The surface we are looking at lies on an endonuclease from unclassified Candidatus Omnitrophota. A loop of small hydrophobic residues runs into a strand, with helices nearby, and a nanobody of 118 residues was modelled across that patch. Every structure here, and every verdict on binding, came from computation rather than experiment.

Here is the target: MASWVVYIIEKRGHYYAGMTTDLPHRLRQHQVAVAKYAEAQPSRHAAAQRERQIKGWSRAKKERLWTAGGR

And here is the starting nanobody: QVQLQESGGGLVQAGGSLRLSCAASAAIPPNGFVGWYRQAPGKERAAAAAAIGNTLVFAADSVKGRFTISRDNAKNTVYLQMNSLKPEDTAVYYCAAPGGYGDGYDYWGQGTQVTVSS

Backbone model:
């Protein structure tokens, strides 16, 4: 099982992407209980690359991760 | 606005299984995050398991290999399958999901009691 997760949260109408090996703990640090989206990644390096990719996307493209499968 | 309602809780003997349901009043994002949380007597609510679609992205060490999540998007329903139940799994179980586009709210059910007798 991969230990790295890339996630998206929403705060004040904005999306923020991050990565972690302990999703519930990280969400508590952000003072949220639920993420908008999360996906497993096989390594820290893969997670970092995916996080950077997602951060570069428009709001609408990020939203497609949970509505239309992430394209 | 989405309303969530858990069902399927009850009394079960140790070693048994239960399947909890989380019915949503409207479509939830098909590839969105859904989490199951639990609150045991005298403790804070803690994450038990979470998934994207049918794929776990988190399971607490205490439930690994025993809990799985699946969903039926046509019925707007998410399931928590709990196997090999132990007395320490006794808790109120809640499902939670994020809101849709831009509404900013997380949605929680009111909870369903699971009691595991020894």
């Amino acid at each position: 099982m991969a230990s790295w997760v890339v996630y998206i949260i929403e705060k004040r109408g904005h999306y923020y992407a991050g990565m972690t090996t302990d999703l519930p703990h990280r969400l508590r640090q952000h003072q949220v209980a639920v993420a908008k989206y999360a996906e497993a990644q096989p390594s820290r390096h893969a997670a970092a690359q995916r996080e950077r990719q997602i951060k570069g996307w428009s709001r609408a493209k990020k939203e497609r991760l949970w509505t239309a499968g992430g394209r | 606005q989405v309303q969530l309602q858990e069902s399927g809780g009850g009394l079960v003997q140790a070693g048994g299984s239960l399947r909890l349901s989380c019915a949503a009043s409207a479509a939830i994002p098909p590839n969105g995050f859904v989490g199951w949380y639990r609150q045991a007597p005298g403790k804070e609510r803690a994450a038990a398991a979470a998934a994207i679609g049918n794929t776990l992205v988190f399971a607490a060490d205490s439930v690994k290999g025993r809990f799985t999540i699946s969903r039926d998007n046509a019925k707007n329903t998410v399931y928590l399958q709990m196997n090999s139940l132990k007395p320490e799994d006794t808790a109120v179980y809640y499902c939670a999901a994020p809101g849709g586009y831009g509404d900013g709210y997380d949605y929680w059910g009111q909870g369903t009691q699971v009691t595991v007798s020894s």

Residues are numbered straight along each chain, with no antibody scheme. At the start, the binder's CDR1 touched the helix around target Trp66 and shared target Val34, Ala35 and Lys36 with CDR3. CDR2 lay against target Pro24, Tyr37 and Ala38, and the framework reached target Pro24 and Ala33. Each variant was made from the running best, initially this design.

We begin with D106Y in CDR3, which on this prediction would make binding far weaker. The binder's Asp106 had rested against target Val34, and with tyrosine there the binder could not be placed with confidence. A short acidic side chain may suit that spot better than a large ring.

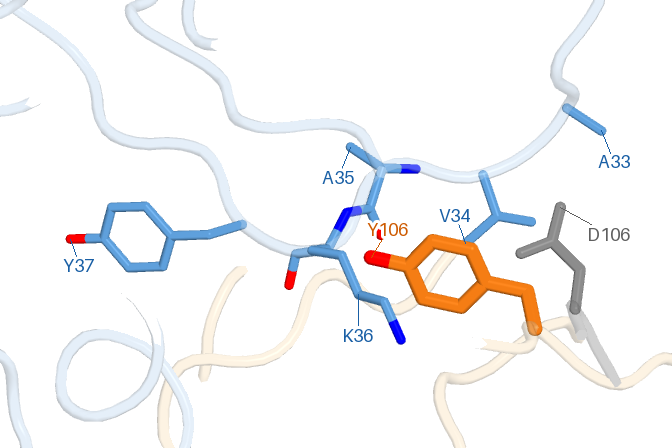
D106Y laid onto the earlier pose, with the old side chain gray, the new one orange and target Ala33 through Tyr37 blue. Each close-up shows one of several predicted models, with close polar atoms joined by dashes; some don't hold up in repeat predictions, and the text doesn't count them.

With F33R in CDR1, the modelled complex seemed much more loosely bound. The binder's Phe33 had covered target Val34 and Ala35 while its backbone hydrogen-bonded to that of target Lys36. Arginine gave no reliable arrangement, plausibly because burying a charge against hydrophobic residues is costly.

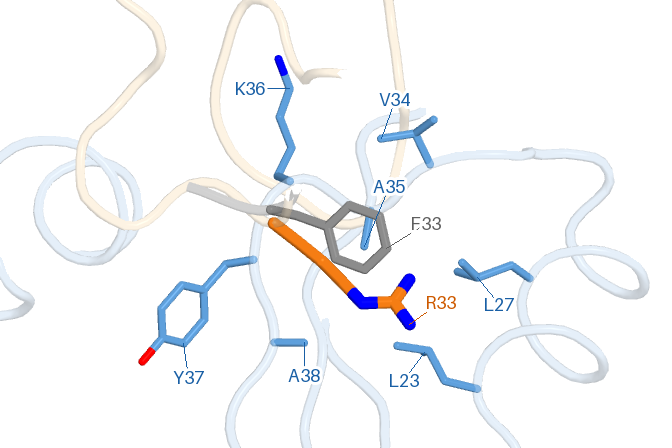
F33R laid onto the earlier pose, near target Leu23, Val34, Ala35 and Lys36.

With F33L, the design likely fell far below the running best in predicted binding. Leucine kept the position hydrophobic, yet no dependable pose emerged. We can infer that target Val34 and Ala35 needed more than a greasy neighbour, perhaps the reach and flat face of a ring.

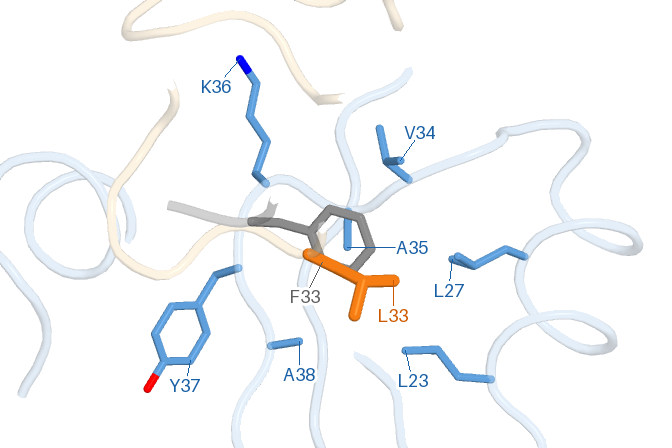
F33L among target Leu23, Leu27, Val34 and Ala35.

With P98M, D103T and D106A, all in CDR3, the modelled binder held the target far less firmly. Its Pro98 had lain across target Val34, Ala35 and Lys36, its Asp106 had met Val34, and its Asp103 had only grazed target Glu10 and Lys36. The new placement was uncertain. Losing proline's stiffness may have loosened the loop, but the three effects could not be separated.

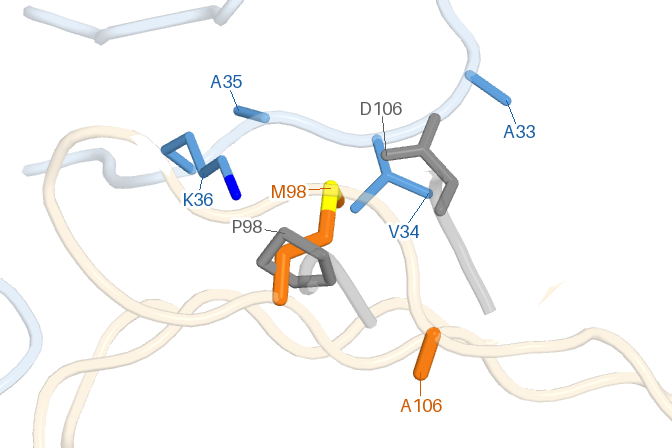
P98M and D106A laid onto the earlier pose, beside target Ala33 through Lys36.

Next came F33I, I52M and Y101N, and the binder was now predicted to bind far less readily. This removed the CDR1 ring over target Val34, the CDR2 isoleucine against target Tyr37 and Ala38, and the CDR3 tyrosine against target Glu63. No clear pose remained, and with packing altered in every loop, no single mutation could take the blame.

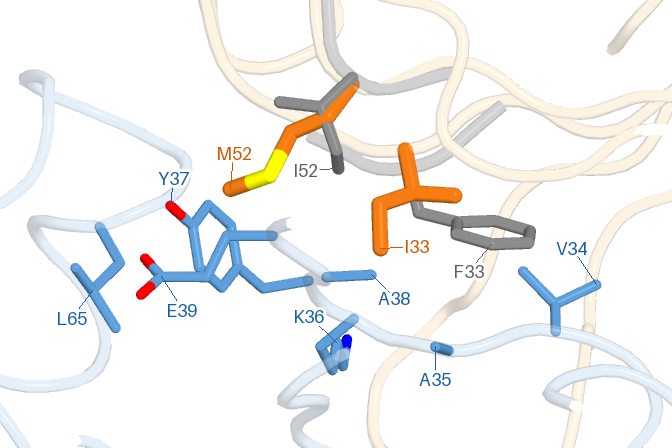
F33I and I52M laid onto the earlier pose, along target Val34 through Glu39.

P29V, F33S and G104P together were expected to weaken binding greatly. In CDR1, Pro29 had leaned on target Trp66, while CDR3's Gly104 had just brushed target Glu10. The variant had no trustworthy pose. Serine was probably too small and polar to replace the binder's Phe33, though removing one proline and adding another could also have reshaped the loops.

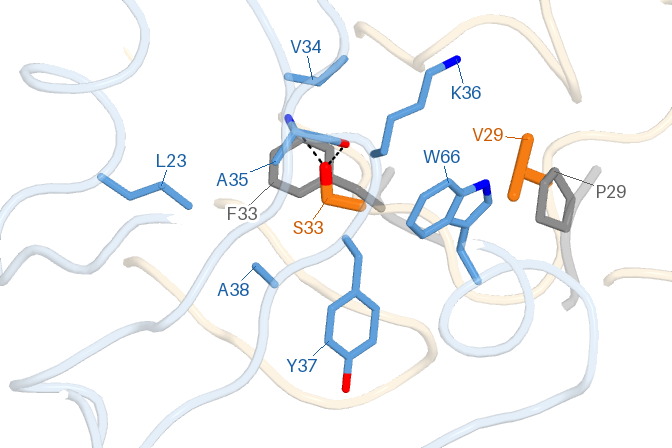
F33S and P29V, with target Val34, Ala35 and Trp66.

On the next prediction, N31P, G100D and G102Y would make binding much weaker. CDR1's Asn31 had hydrogen-bonded to the backbone of target Leu65 and Trp66. In CDR3, the backbone of Gly100 had bonded to target Lys36, and Gly102 had skimmed target Glu10, Tyr15 and Arg59. Proline cannot donate a hydrogen bond, which offers one explanation, but the complex was too uncertain to check it.

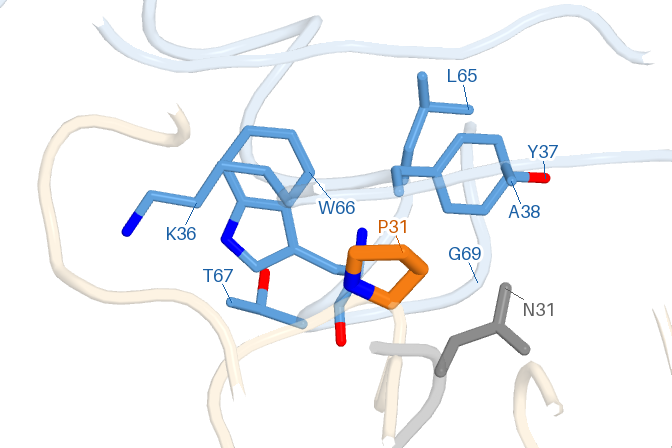
N31P laid onto the earlier pose, near target Leu65, Trp66 and Thr67.

With G100R in CDR3, the computed complex seemed more tightly bound. The backbone hydrogen bond at this position moved from target Lys36 to target Trp66. Meanwhile the backbone of binder Tyr101 picked up Lys36, and that of binder Gly102 reached target Tyr15. Notice that all these bonds used the binder's main chain. Arginine probably helped by changing how the loop lay, since it allows fewer backbone shapes than glycine. This variant became the running best.

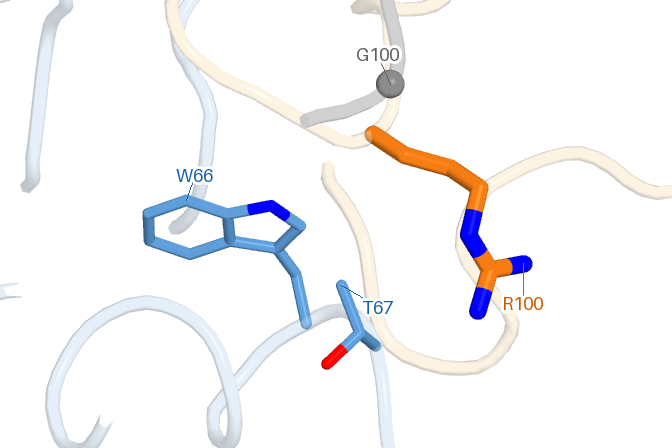
G100R beside target Trp66 and Thr67.

With D103G added, the design likely stood far below that running best in predicted binding. CDR3's Asp103 had made only glancing contact with target Glu10, so the contacts did not explain why the pose became unreliable. Perhaps glycine left the loop too flexible.

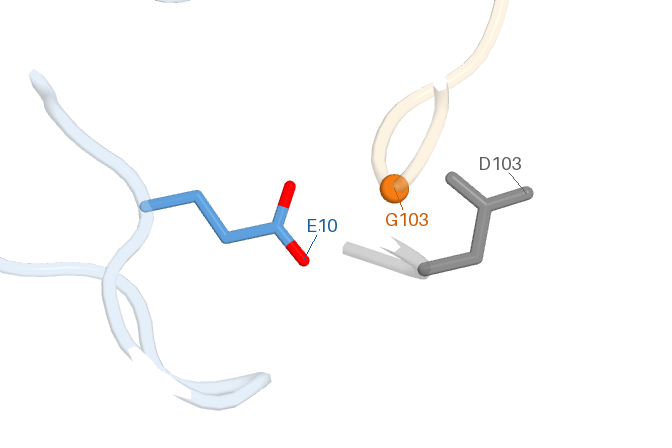
D103G beside target Glu10.

With P98Y, R100L and G104T, the binder's predicted hold on the target was far less firm. These CDR3 mutations replaced the proline over target Val34 through Lys36, the arginine whose backbone bonded to target Trp66, and the glycine near target Glu10. No convincing placement emerged. Crowding by tyrosine and a change in loop shape were both plausible causes.

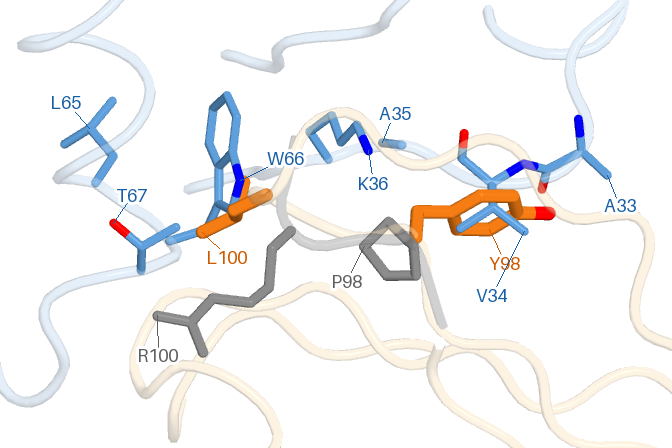
P98Y and R100L laid onto the earlier pose, with target Val34, Lys36 and Trp66.

Then came G32A, F58Y and R100G, and the modelled binder bound much less readily. CDR1's Gly32 had lightly touched target Lys36 and Trp66, and CDR2's Phe58 had sat against target Pro24. Restoring glycine at binder position 100 presumably undid the earlier gain, but with the pose unresolved, the share of each mutation stayed unknown.

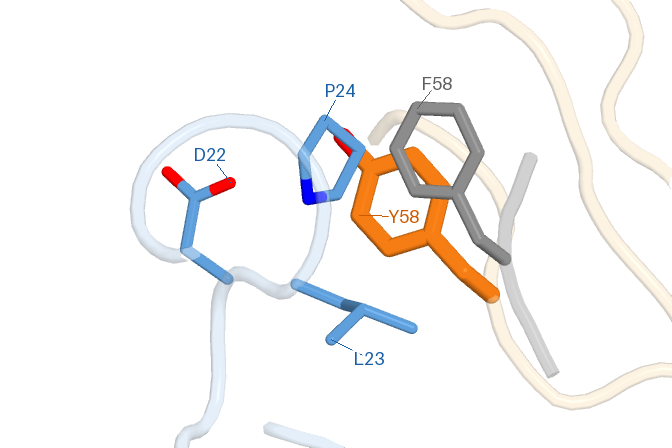
F58Y beside target Asp22, Leu23 and Pro24.

N31S, P98Q and G102L were expected to weaken binding sharply. The binder's Asn31 had bonded to target Leu65 and Trp66, its Pro98 had covered target Val34 through Lys36, and its Gly102 had bonded to target Tyr15. No new contacts could be trusted. Serine's shorter reach, glutamine's polarity or leucine's bulk might each have contributed.

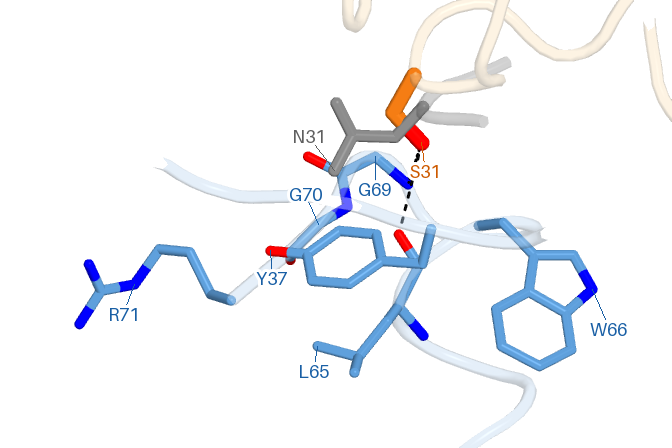
N31S near target Leu65, Trp66 and Gly69.

P30E, G32T and Y101D would, on this prediction, make binding weaker, and here we can follow the new contacts. In CDR1, Glu30 gave up proline's packing against target Thr67 and Gly69 and scarcely reached Trp66, while Thr32 settled against that tryptophan. In CDR3, Asp101 formed a salt bridge with target Lys36 and hydrogen bonds to target Tyr15 and Trp66, but it also sat close to target Glu10 and Glu63. Binder Arg100 lost its bond to Trp66, and binder Gly102 switched from Tyr15 to Glu10. Repulsion between the acids, along with the lost contacts, may have outweighed the new bonds.

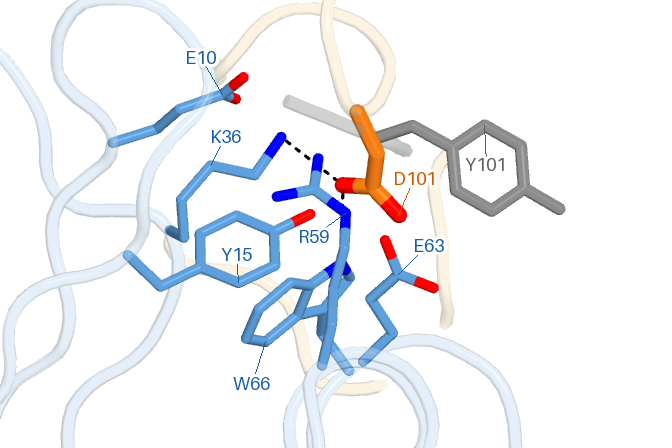
Y101D among target Glu10, Tyr15, Lys36, Glu63 and Trp66.

With N31D, F33W and G102T, the predicted complex seemed far more loosely bound, and its geometry was in doubt. An aspartate side chain cannot donate the bond that binder Asn31 had made to target Leu65. Tryptophan may have been too large for the space by target Leu23, Val34 and Ala35, and threonine may have disturbed CDR3's backbone bond to target Tyr15. None was tested alone.

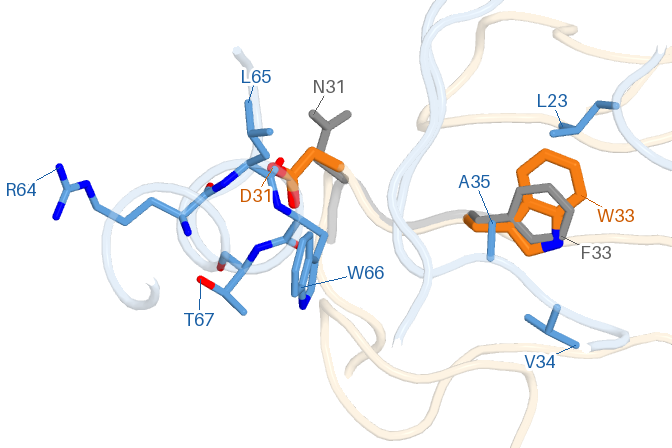
F33W and N31D laid onto the earlier pose, with target Leu23, Val34, Leu65 and Trp66.

With F33Y, I52V and Y101M, the design likely rose above the running best in predicted binding. Binder Tyr33 kept the ring against target Leu23, Val34 and Ala35 and added Ala38, though its backbone bond to Lys36 went. Binder Val52 still met target Tyr37 and Ala38. Binder Met101 left target Lys36 and Glu63 to lie against Glu10, Gly13, Tyr15 and Arg59, and the CDR3 bonds to target Trp66 and Tyr15 disappeared. Broader packing apparently made up for the lost hydrogen bonds, although the credit belonged to the group. All three were carried forward alongside Arg100.

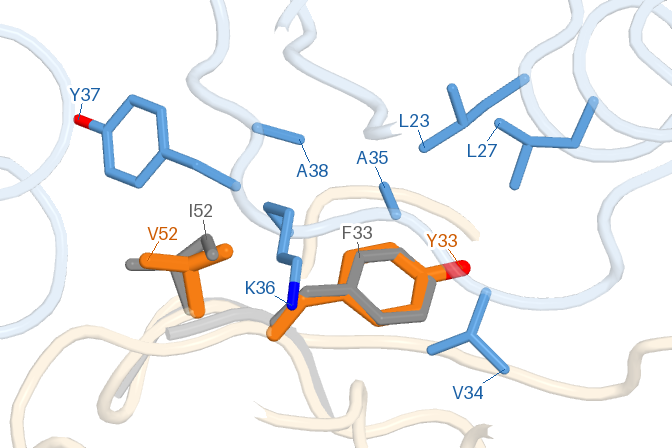
F33Y and I52V, with target Leu23, Val34, Ala35, Tyr37 and Ala38.

With V52F, F58Y and G104D, the modelled binder held the target more firmly. In CDR2, Phe52 spanned target Tyr37 and Trp66, a natural setting for an aromatic ring, and Tyr58 stayed against target Pro24. In CDR3, Asp104 touched target Glu10 and hydrogen-bonded to the backbone of target Arg12. The backbones of binder Arg100 and Asp103 gained bonds to target Lys36, and binder Met101 reached target Glu63. In exchange, CDR1's Pro29, Pro30 and Asn31 let go of target Trp66, Thr67 and Leu65, respectively. No one mutation could be singled out, and the whole set entered the running best.

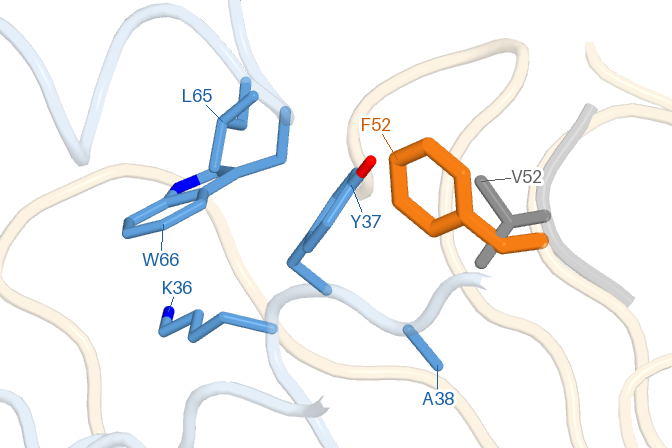
V52F near target Tyr37, Ala38 and Trp66.

Then came Y33F, P98A and D106G, and the binder was now computed to bind far less readily. Its Tyr33 lost the hydroxyl, its Pro98 over target Val34 through Lys36 shrank, and its Asp106, by then touching target Val32 and bonding to the backbone of target Ala33, lost its side chain. No secure pose was found. Because phenylalanine had served at position 33 before, the CDR3 mutations were the likelier causes.

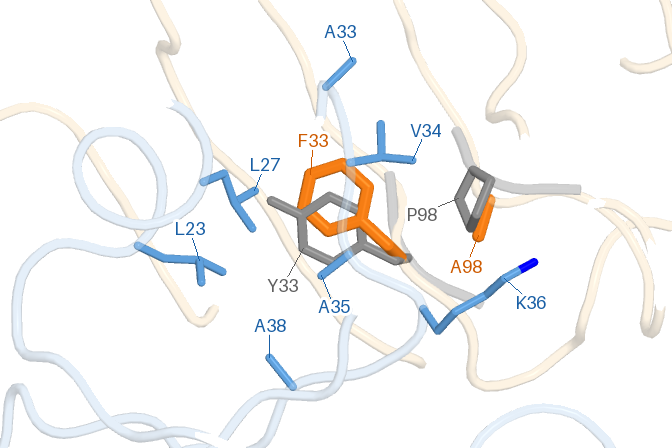
Y33F and P98A, with target Leu23, Val34, Ala35 and Lys36.

The overall best therefore carried F33Y, I52F, F58Y, G100R, Y101M and G104D, and it was predicted to bind far better than the start.

Here is its sequence: QVQLQESGGGLVQAGGSLRLSCAASAAIPPNGYVGWYRQAPGKERAAAAAAFGNTLVYAADSVKGRFTISRDNAKNTVYLQMNSLKPEDTAVYYCAAPGRMGDDYDYWGQGTQVTVSS

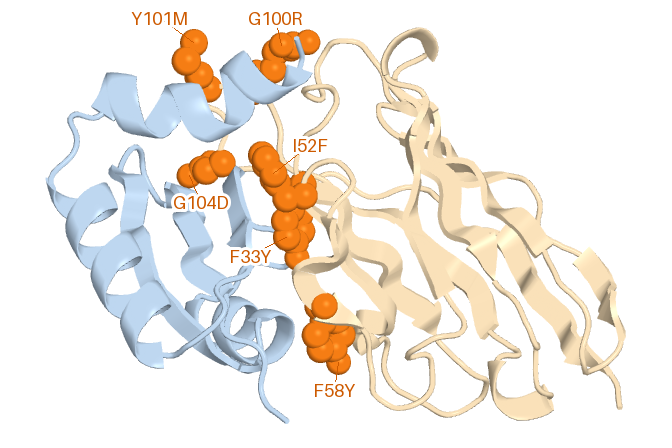
The whole final complex, with the target pale blue, the binder pale orange and the side chains that differ from the start as orange spheres.

So what does this target want from a binder? The predictions favored a single aromatic ring at binder position 33, over target Leu23, Val34 and Ala35, with Pro98 alongside and the framework's Tyr37 and Trp108 against target Ala33. They favored a CDR3 that offered its backbone to target Lys36, with arginine at 100 and aspartates at 103 and 106, each supported by a single mutation. On the less direct evidence of grouped mutations, they favored a hydrogen-bonding asparagine at binder position 31, phenylalanine at 52 against target Tyr37 and Trp66, a ring at 58 over target Pro24, an uncharged methionine at 101, and aspartate at 104 near target Arg12.

As for what to avoid in the binder, the predictions went against arginine or leucine at 33, glycine at 103 and tyrosine at 106. More tentatively, they went against replacing Pro98, and against putting an acid at 101 between the target's glutamates, even when it gained a salt bridge.